# Antibody Fv design against a SnoaL-like polyketide cyclase

This site on a SnoaL-like polyketide cyclase from Pseudomonadota posed a problem of mixed chemistry. Its helices, strands and loops placed acidic and basic side chains among alanines and leucines, so a binder had to cover nonpolar surface while finding partners for the charges it shielded from water. All structures and outcomes described here were computed, and none was checked by experiment.

Target sequence: MSNATLDANKALVLAHYDAVTNRLDPDAIRAQLASDFFDHAAGKRMSAEEVIAHATALHETFADLSAVAECLVAERDIVAGRFVWRGRHRSPWRGIAPTGRHVEFRGMTFWRIHDGKISERWAEIDFVDLERQLKD

Starting Fv: VH: EVQLQQFGAELVKPGASVKISCKASGYKSSLFNVDWVKQSHGKSLEWIGDIRALFGKIVYNQKFKGKATLTVDKSSSTAYMELRSLTSEDTAIYYCARLTALGIGHWGQGTSVTVSS VL: DIVMTQSPSSLSVSAGEKVTMSCKSSQSPYQSNYLYLLLAWYQQKPGQPPKLLISGASIRASGVPDRFTGSGSGTDFTLTISSVQAEDLAVYYCQNSYFNLLTFGAGTKLELK

Backbone model:
Amino acid sequence: MSNATLDANKALVLAHYDAVTNRLDPDAIRAQLASDFFDHAAGKRMSAEEVIAHATALHETFADLSAVAECLVAERDIVAGRFVWRGRHRSPWRGIAPTGRHVEFRGMTFWRIHDGKISERWAEIDFVDLERQLKD
Amino acid sequence: EVQLQQFGAELVKPGASVKISCKASGYKSSLFNVDWVKQSHGKSLEWIGDIRALFGKIVYNQKFKGKATLTVDKSSSTAYMELRSLTSEDTAIYYCARLTALGIGHWGQGTSVTVSS
Amino acid sequence: DIVMTQSPSSLSVSAGEKVTMSCKSSQSPYQSNYLYLLLAWYQQKPGQPPKLLISGASIRASGVPDRFTGSGSGTDFTLTISSVQAEDLAVYYCQNSYFNLLTFGAGTKLELK
């Protein structure tokens, strides 16, 4: 796997986070995902429209939503990263009424790239920490 | 195939305001993020800001805060930028653009604004 | 604030020659290991809006001829045109998008003798 290919794969994952969280861009999301995209964190295949619906719900729940990579690495067809999300809680989330609080939470994600598109996702996101921030 | 359509030229007097438009087509969603870029004759490009129309979020380059106001009309798929208190330093071509993490892949043709007495 | 420094400010070459132009970012080199991927190059021909040439420091945009090559990492980047054509007469800009703030270099003007 060439360094140029690894960089292209990393750039695709960064573009996907930008499309989902920083700018909410449905057309970019449709272009980035493989038709057979599988999200192991959700335990199922997810269509681009389902990912867009999830992204839209995140923006409704958290004002000023952003995600920034803290570290990003790639090998073969895998990109892995540590990401931090920030936002302000403005709508109910997992039974917690809007608090108006600013939150910052992290996750580790792995992505598989096939033919220049995202084909698989694994994620472990610290929702326990997020819940603690909202209940303090 | 996203397209951004801008019109014409504006000749305006110092102290006045101007509102320029950018009509978007080719989007499958209602709208869409629009960025604005200034280019004075023979000079580099300056990013003014963006508007994220789905949630109405606006981010300005600090240099243009108070000079530019960004708005969008979702029903007509048109973004607007109003420039106020115009001076000769505001004479420029103003582009609307579609930014992604991969850069600005779509640019309008630009609107020329000339500020002269 | 991030400053993008391009050099030279202009180049005058004959058709068929190889040209290389530079772009340097003022970003700290100890920041995240992916910041070089936020670098893009644009071509602006007279009377036209800019066009995206290169994203991710080295990734050619659709329809861009193979003679255009972007390279570099960290804070130092180059754009190379392997054999300049008449239609390549333009100003070339680098651009960085750090924390969603877009910053352009001053440009390198390419002229043909």

HC and LC mark the binder's heavy and light chains, each numbered sequentially rather than by an antibody scheme. Every step was made on the best design so far, called the reference, and compared with it.

## CDR-L1 and the heavy-chain loops

Step 1 was LC Leu37His, and the prediction left the reference as by far the better binder. The leucine had rested against target Asp7, Lys10 and Leu14. The variant could not be placed reliably on the target, so its contacts were unknown. A polar ring may have been a poor replacement for a hydrocarbon side chain beside target Leu14.

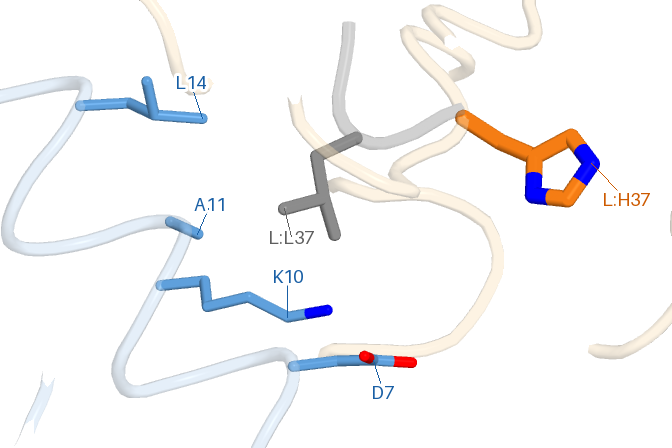
LC Leu37His near target Asp7, Lys10, Ala11 and Leu14, with the old side chain gray, the new one orange and target residues blue. Dashes in these pictures mark polar contacts in a single prediction; only those that persist from model to model count as bonds in the text.

For LC Asn33Ser/Tyr36His in step 2, predicted binding was worse than that of the reference. Serine preserved the hydrogen bond to the backbone of target Leu72. Histidine kept the tyrosine's packing and hydrogen bond with target Asp7 but lost its bond to Lys10, while LC Asn100 gained contact with target Asn22. The cost could not be assigned to either substitution, and both were dropped.

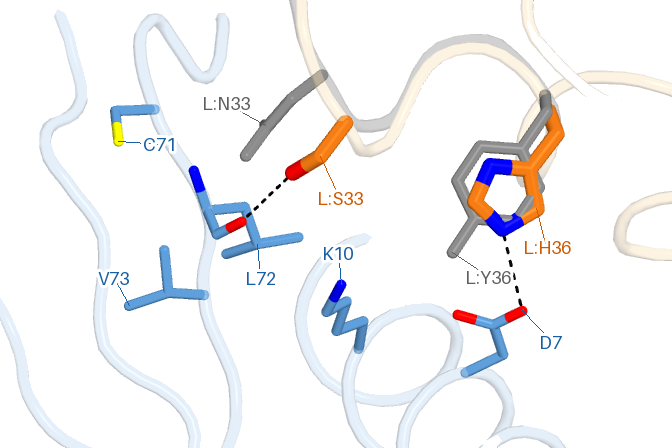
LC Asn33Ser/Tyr36His with target Asp7, Lys10, Cys71, Leu72 and Val73.

Step 3 brought HC Lys28Thr/Ala101Leu, which greatly worsened modelled binding. HC Lys28 had lain against target Arg30, and HC Ala101 against target Ala15 and Asp18. No dependable binding geometry emerged for the variant. Leucine may have been too large for the space between CDR-H3 and the helix, although the threonine could also have contributed.

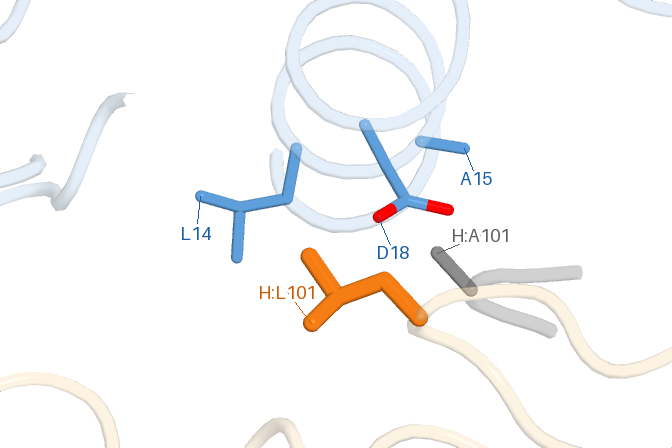
HC Ala101Leu beside target Leu14, Ala15 and Asp18.

With HC Leu54Ala/LC Tyr34Ile in step 4, the reference was predicted to be outperformed. Alanine still reached target Leu24. Isoleucine retained packing on target Ala69 and Leu72, giving up the tyrosine's contact with Leu14 and its hydrogen bond to the Ala69 backbone. Elsewhere, HC Leu31 met target Pro26 and LC Asn33 met target Cys71. The smaller side chains may have let neighbouring residues settle closer, and the pair was carried forward.

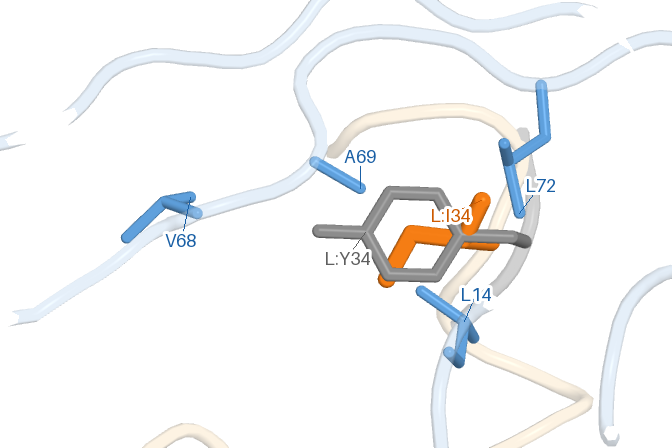
LC Tyr34Ile among target Leu14, Val68, Ala69 and Leu72.

Expected binding for HC Ala101Leu/LC Ser32Lys, step 5, fell far below that of the new reference. HC Ala101 had touched target Asp18, whereas LC Ser32 had only grazed target Ala69 and Glu70. Again the complex could not be modelled with confidence. Two large setbacks now shared HC Ala101Leu, strengthening the suspicion of crowding, though that substitution was never tested alone.

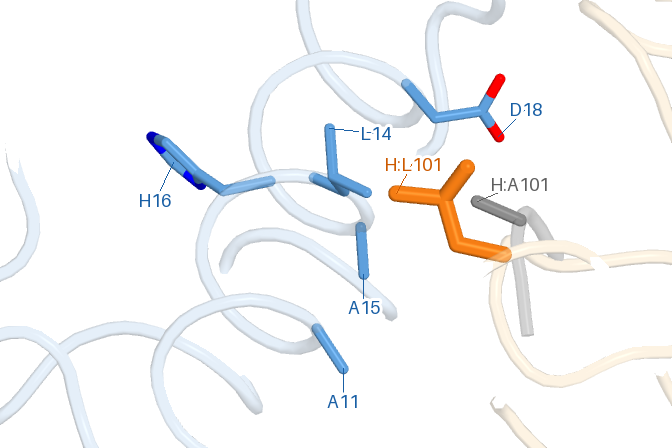
HC Ala101Leu laid onto the earlier design's pose, with target Ala11, Leu14, Ala15, His16 and Asp18.

Step 6 introduced HC Phe55Leu, which improved predicted binding and entered the reference. Leucine kept the ring's contacts with target Leu24 and His59 and added Arg23, suggesting that a branched aliphatic side chain fitted this corner better than a flat ring. Contact with target Cys71 passed from LC Asn33 to LC Ile34, and HC Ser29 and Leu31 lost their packing on target Pro26.

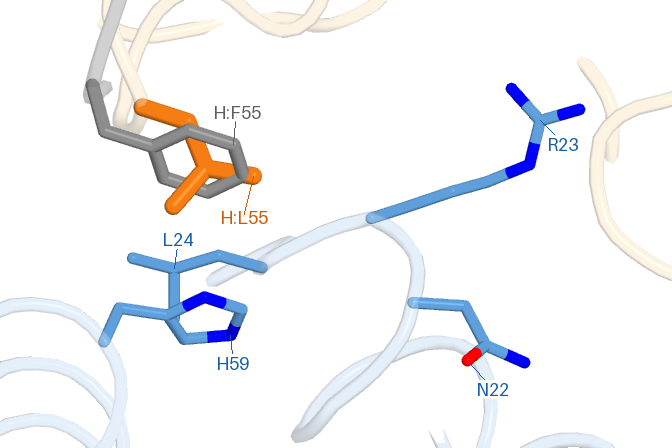
HC Phe55Leu with target Asn22, Arg23, Leu24 and His59.

Against LC Leu38Tyr in step 7, the reference remained much the better binder in the model. Both side chains merely brushed target Leu14. New hydrogen bonds joined LC Asn33 to the backbone of target Ala69 and Glu70, and the LC Ile34 backbone to target Lys10. However, target Asp7 lost its hydrogen bond with LC Tyr36 and its packing with LC Leu37, and the HC Ser29 backbone lost its bond to target Asp27. The larger ring perhaps shifted the interface at a cost that the new bonds did not repay.

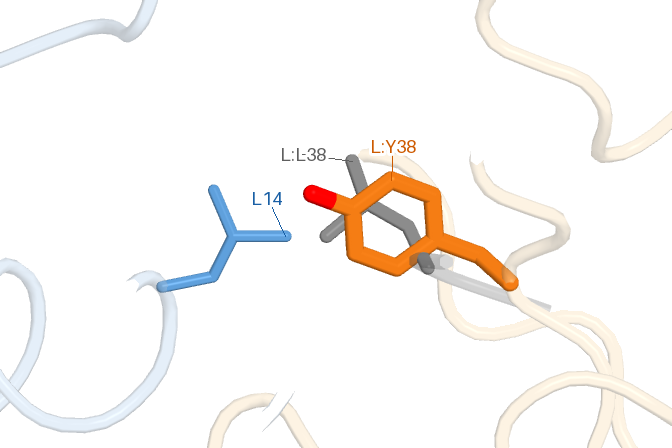
LC Leu38Tyr beside target Leu14.

## Around the target's Asn22–Asp25 loop

In step 8, computed binding for HC Leu99His/LC Ser58Asp was weaker than that of the reference. Histidine kept the leucine's packing on target Arg23 and added a hydrogen bond to it. LC position 58 stayed at the edge of contact with target Asp7, while packing was lost between LC Ile34 and target Cys71 and between LC Phe99 and target Val68. Repulsion between the aspartates or the cost of burying histidine could have outweighed the added bond.

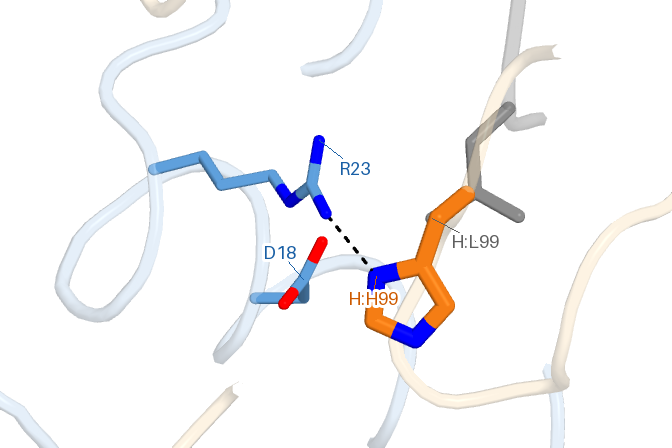
HC Leu99His with target Asp18 and Arg23.

Step 9 made HC Arg52Tyr/LC Tyr36Phe, which sharply reduced predicted binding. HC Arg52 had hydrogen-bonded to the backbone of target Asn22 and lain against Arg23 despite their like charges. LC Tyr36 had packed against target Asp7 and formed a hydrogen bond that phenylalanine, lacking the hydroxyl, could not supply. Either polar contact might have mattered, but there was no trustworthy model of the variant complex to inspect.

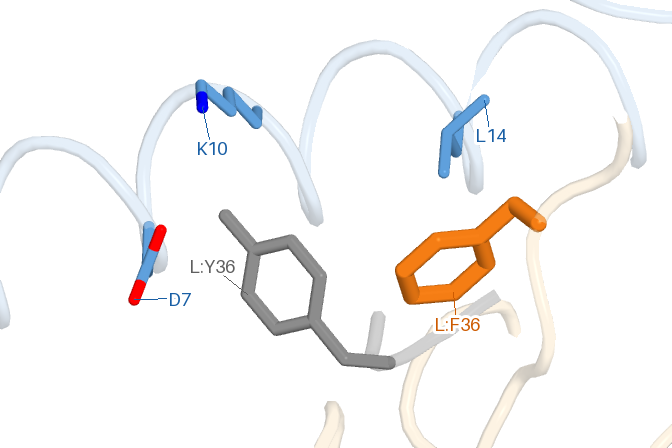
LC Tyr36Phe laid onto the earlier design's pose, near target Asp7, Lys10 and Leu14.

After HC Arg98Met in step 10, the reference was still expected to be the better binder. Arginine had formed a salt bridge with target Asp25, whereas methionine, long but uncharged, found no lasting contact. A hydrogen bond gained between LC Asn33 and the backbone of target Leu72 did not compensate. This single substitution suggested that the charge pair was worth keeping.

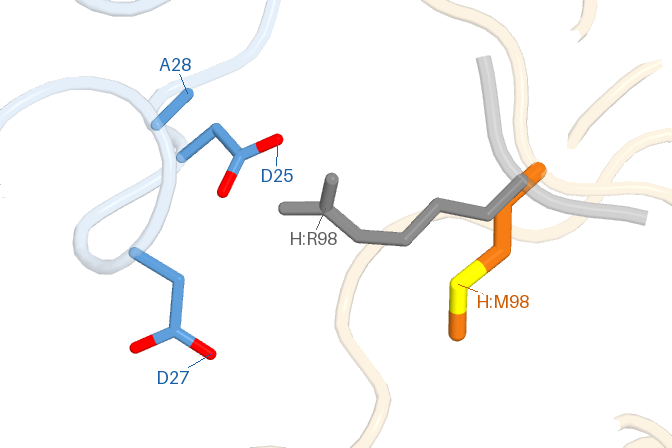
HC Arg98Met near target Asp25, Asp27 and Ala28.

Modelled binding for HC Arg52Phe/Ala54Ser, step 11, was far poorer than that of the reference. Phenylalanine stayed against target Arg23 and removed the like-charge pairing, but lost the bond to the Asn22 backbone. Serine exchanged packing on target Leu24 for a hydrogen bond to its backbone. Both aromatic replacements of HC Arg52 had now accompanied large losses, hinting that its hydrogen bond outweighed any repulsion, although each came with a second substitution.

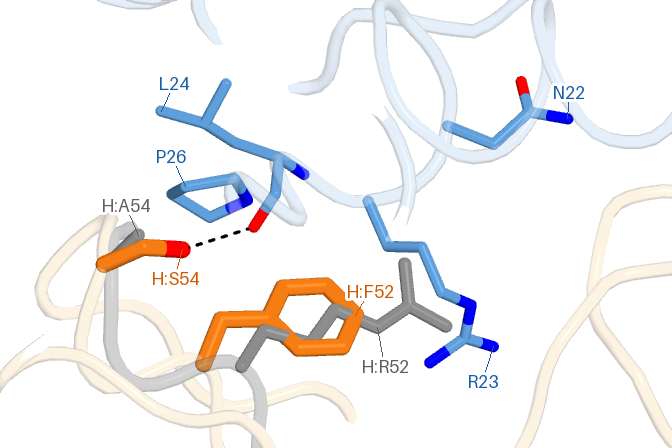
HC Arg52Phe/Ala54Ser with target Asn22, Arg23, Leu24 and Pro26.

## The target's N-terminal helix

Step 12 introduced LC Tyr36Arg/Ile59Val, which strengthened predicted binding and was carried forward. Arginine replaced the tyrosine's hydrogen bond and packing on target Asp7 with a salt bridge, though it also approached the positive Lys10. Valine kept contact with target Ala8 and added Asp7. In addition, LC Ser58 gained a hydrogen bond to target Asp7, and LC Leu38 settled against target Leu14. Fuller engagement of the aspartate plausibly explained the gain, with credit belonging to the pair.

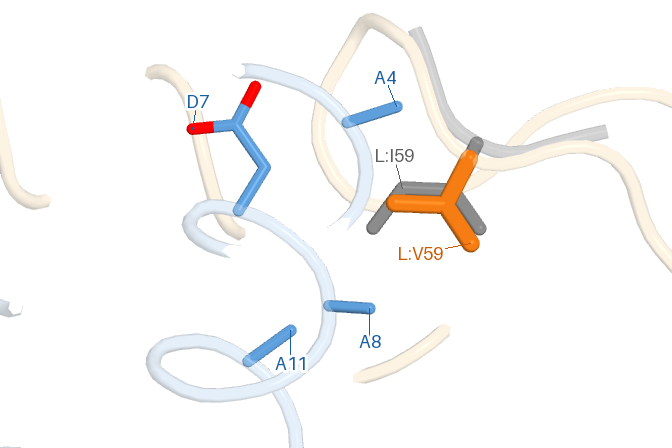
LC Ile59Val beside target Ala4, Asp7, Ala8 and Ala11.

## CDR-H1 and the edge of CDR-L1

With HC Ser30Asn/LC Gln31Tyr in step 13, the reference was roughly matched in predicted binding and was retained. Neither position held a persistent target contact before or after. Elsewhere, gains such as HC Leu102 on target Leu14 came with losses such as HC Leu55 on target Arg23, and these shifts apparently had little net effect.

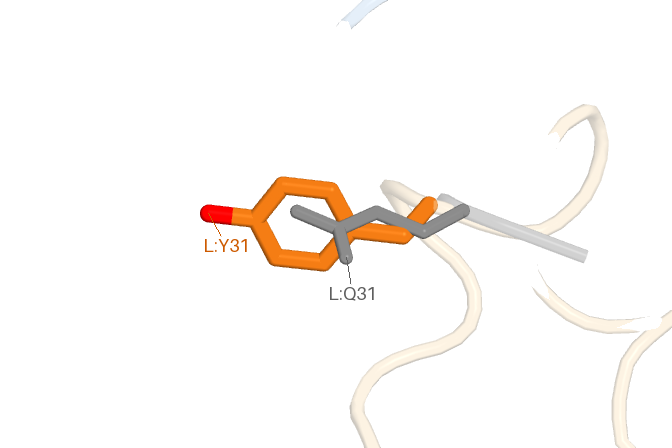
LC Gln31Tyr, with no target residue close enough to be drawn.

For HC Asp35Ser in step 14, expected binding was worse than that of the reference. The aspartate had formed a salt bridge with target Arg23, while serine made no stable contact. The bond from the HC Ser29 backbone to target Asp27 also disappeared. Target Arg23 probably benefited from having HC Asp35 as well as HC Asp50 to balance its charge.

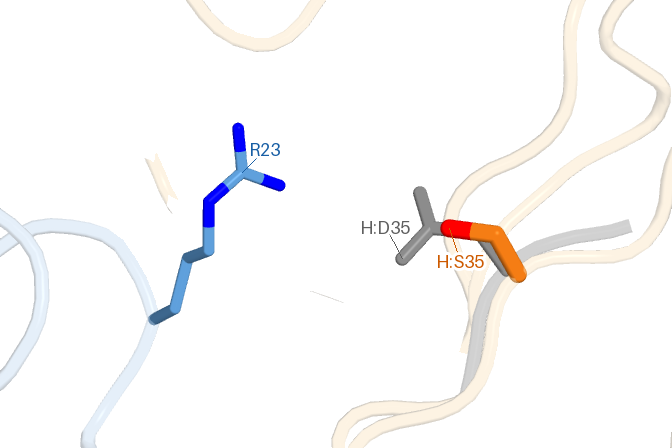
HC Asp35Ser beside target Arg23.

## The interface as a whole

The best design was the reference established in step 12, carrying HC Leu54Ala/Phe55Leu and LC Tyr34Ile/Tyr36Arg/Ile59Val. Its interface was modelled with confidence, and it was predicted to bind far better than the starting Fv.

Final Fv: VH: EVQLQQFGAELVKPGASVKISCKASGYKSSLFNVDWVKQSHGKSLEWIGDIRAALGKIVYNQKFKGKATLTVDKSSSTAYMELRSLTSEDTAIYYCARLTALGIGHWGQGTSVTVSS VL: DIVMTQSPSSLSVSAGEKVTMSCKSSQSPYQSNILRLLLAWYQQKPGQPPKLLISGASVRASGVPDRFTGSGSGTDFTLTISSVQAEDLAVYYCQNSYFNLLTFGAGTKLELK

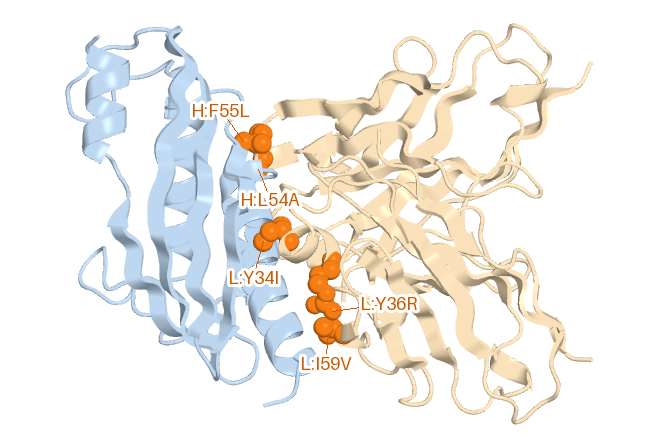
The whole final complex, with the target pale blue, the binder pale orange and side chains that differ from the start as orange spheres.

The predictions favored complementary charges: acidic HC Asp35 and Asp50 at target Arg23, and basic HC Arg98 at target Asp25 and LC Arg36 at target Asp7. Single substitutions supported HC Asp35 and Arg98 most directly, whereas HC Asp50 and the bridge from HC Lys57 to target Asp64 were never varied. Keeping HC Arg52 against the backbone of target Asn22 was also favored.

Around those charges, the predictions preferred compact aliphatic side chains: HC Ala54 and Leu55 at target Leu24, LC Ile34 at target Ala69 and Leu72, and HC Ala101 with LC Leu37, Leu38 and Val59 along the helix. They disfavored removing the tested salt bridges, placing histidine at LC 37 or tyrosine at LC 38 and, on evidence from paired substitutions only, placing leucine at HC 101 or an aromatic ring at HC 52. Added hydrogen bonds did not by themselves ensure better predicted binding, which depended more on close fit and paired charges.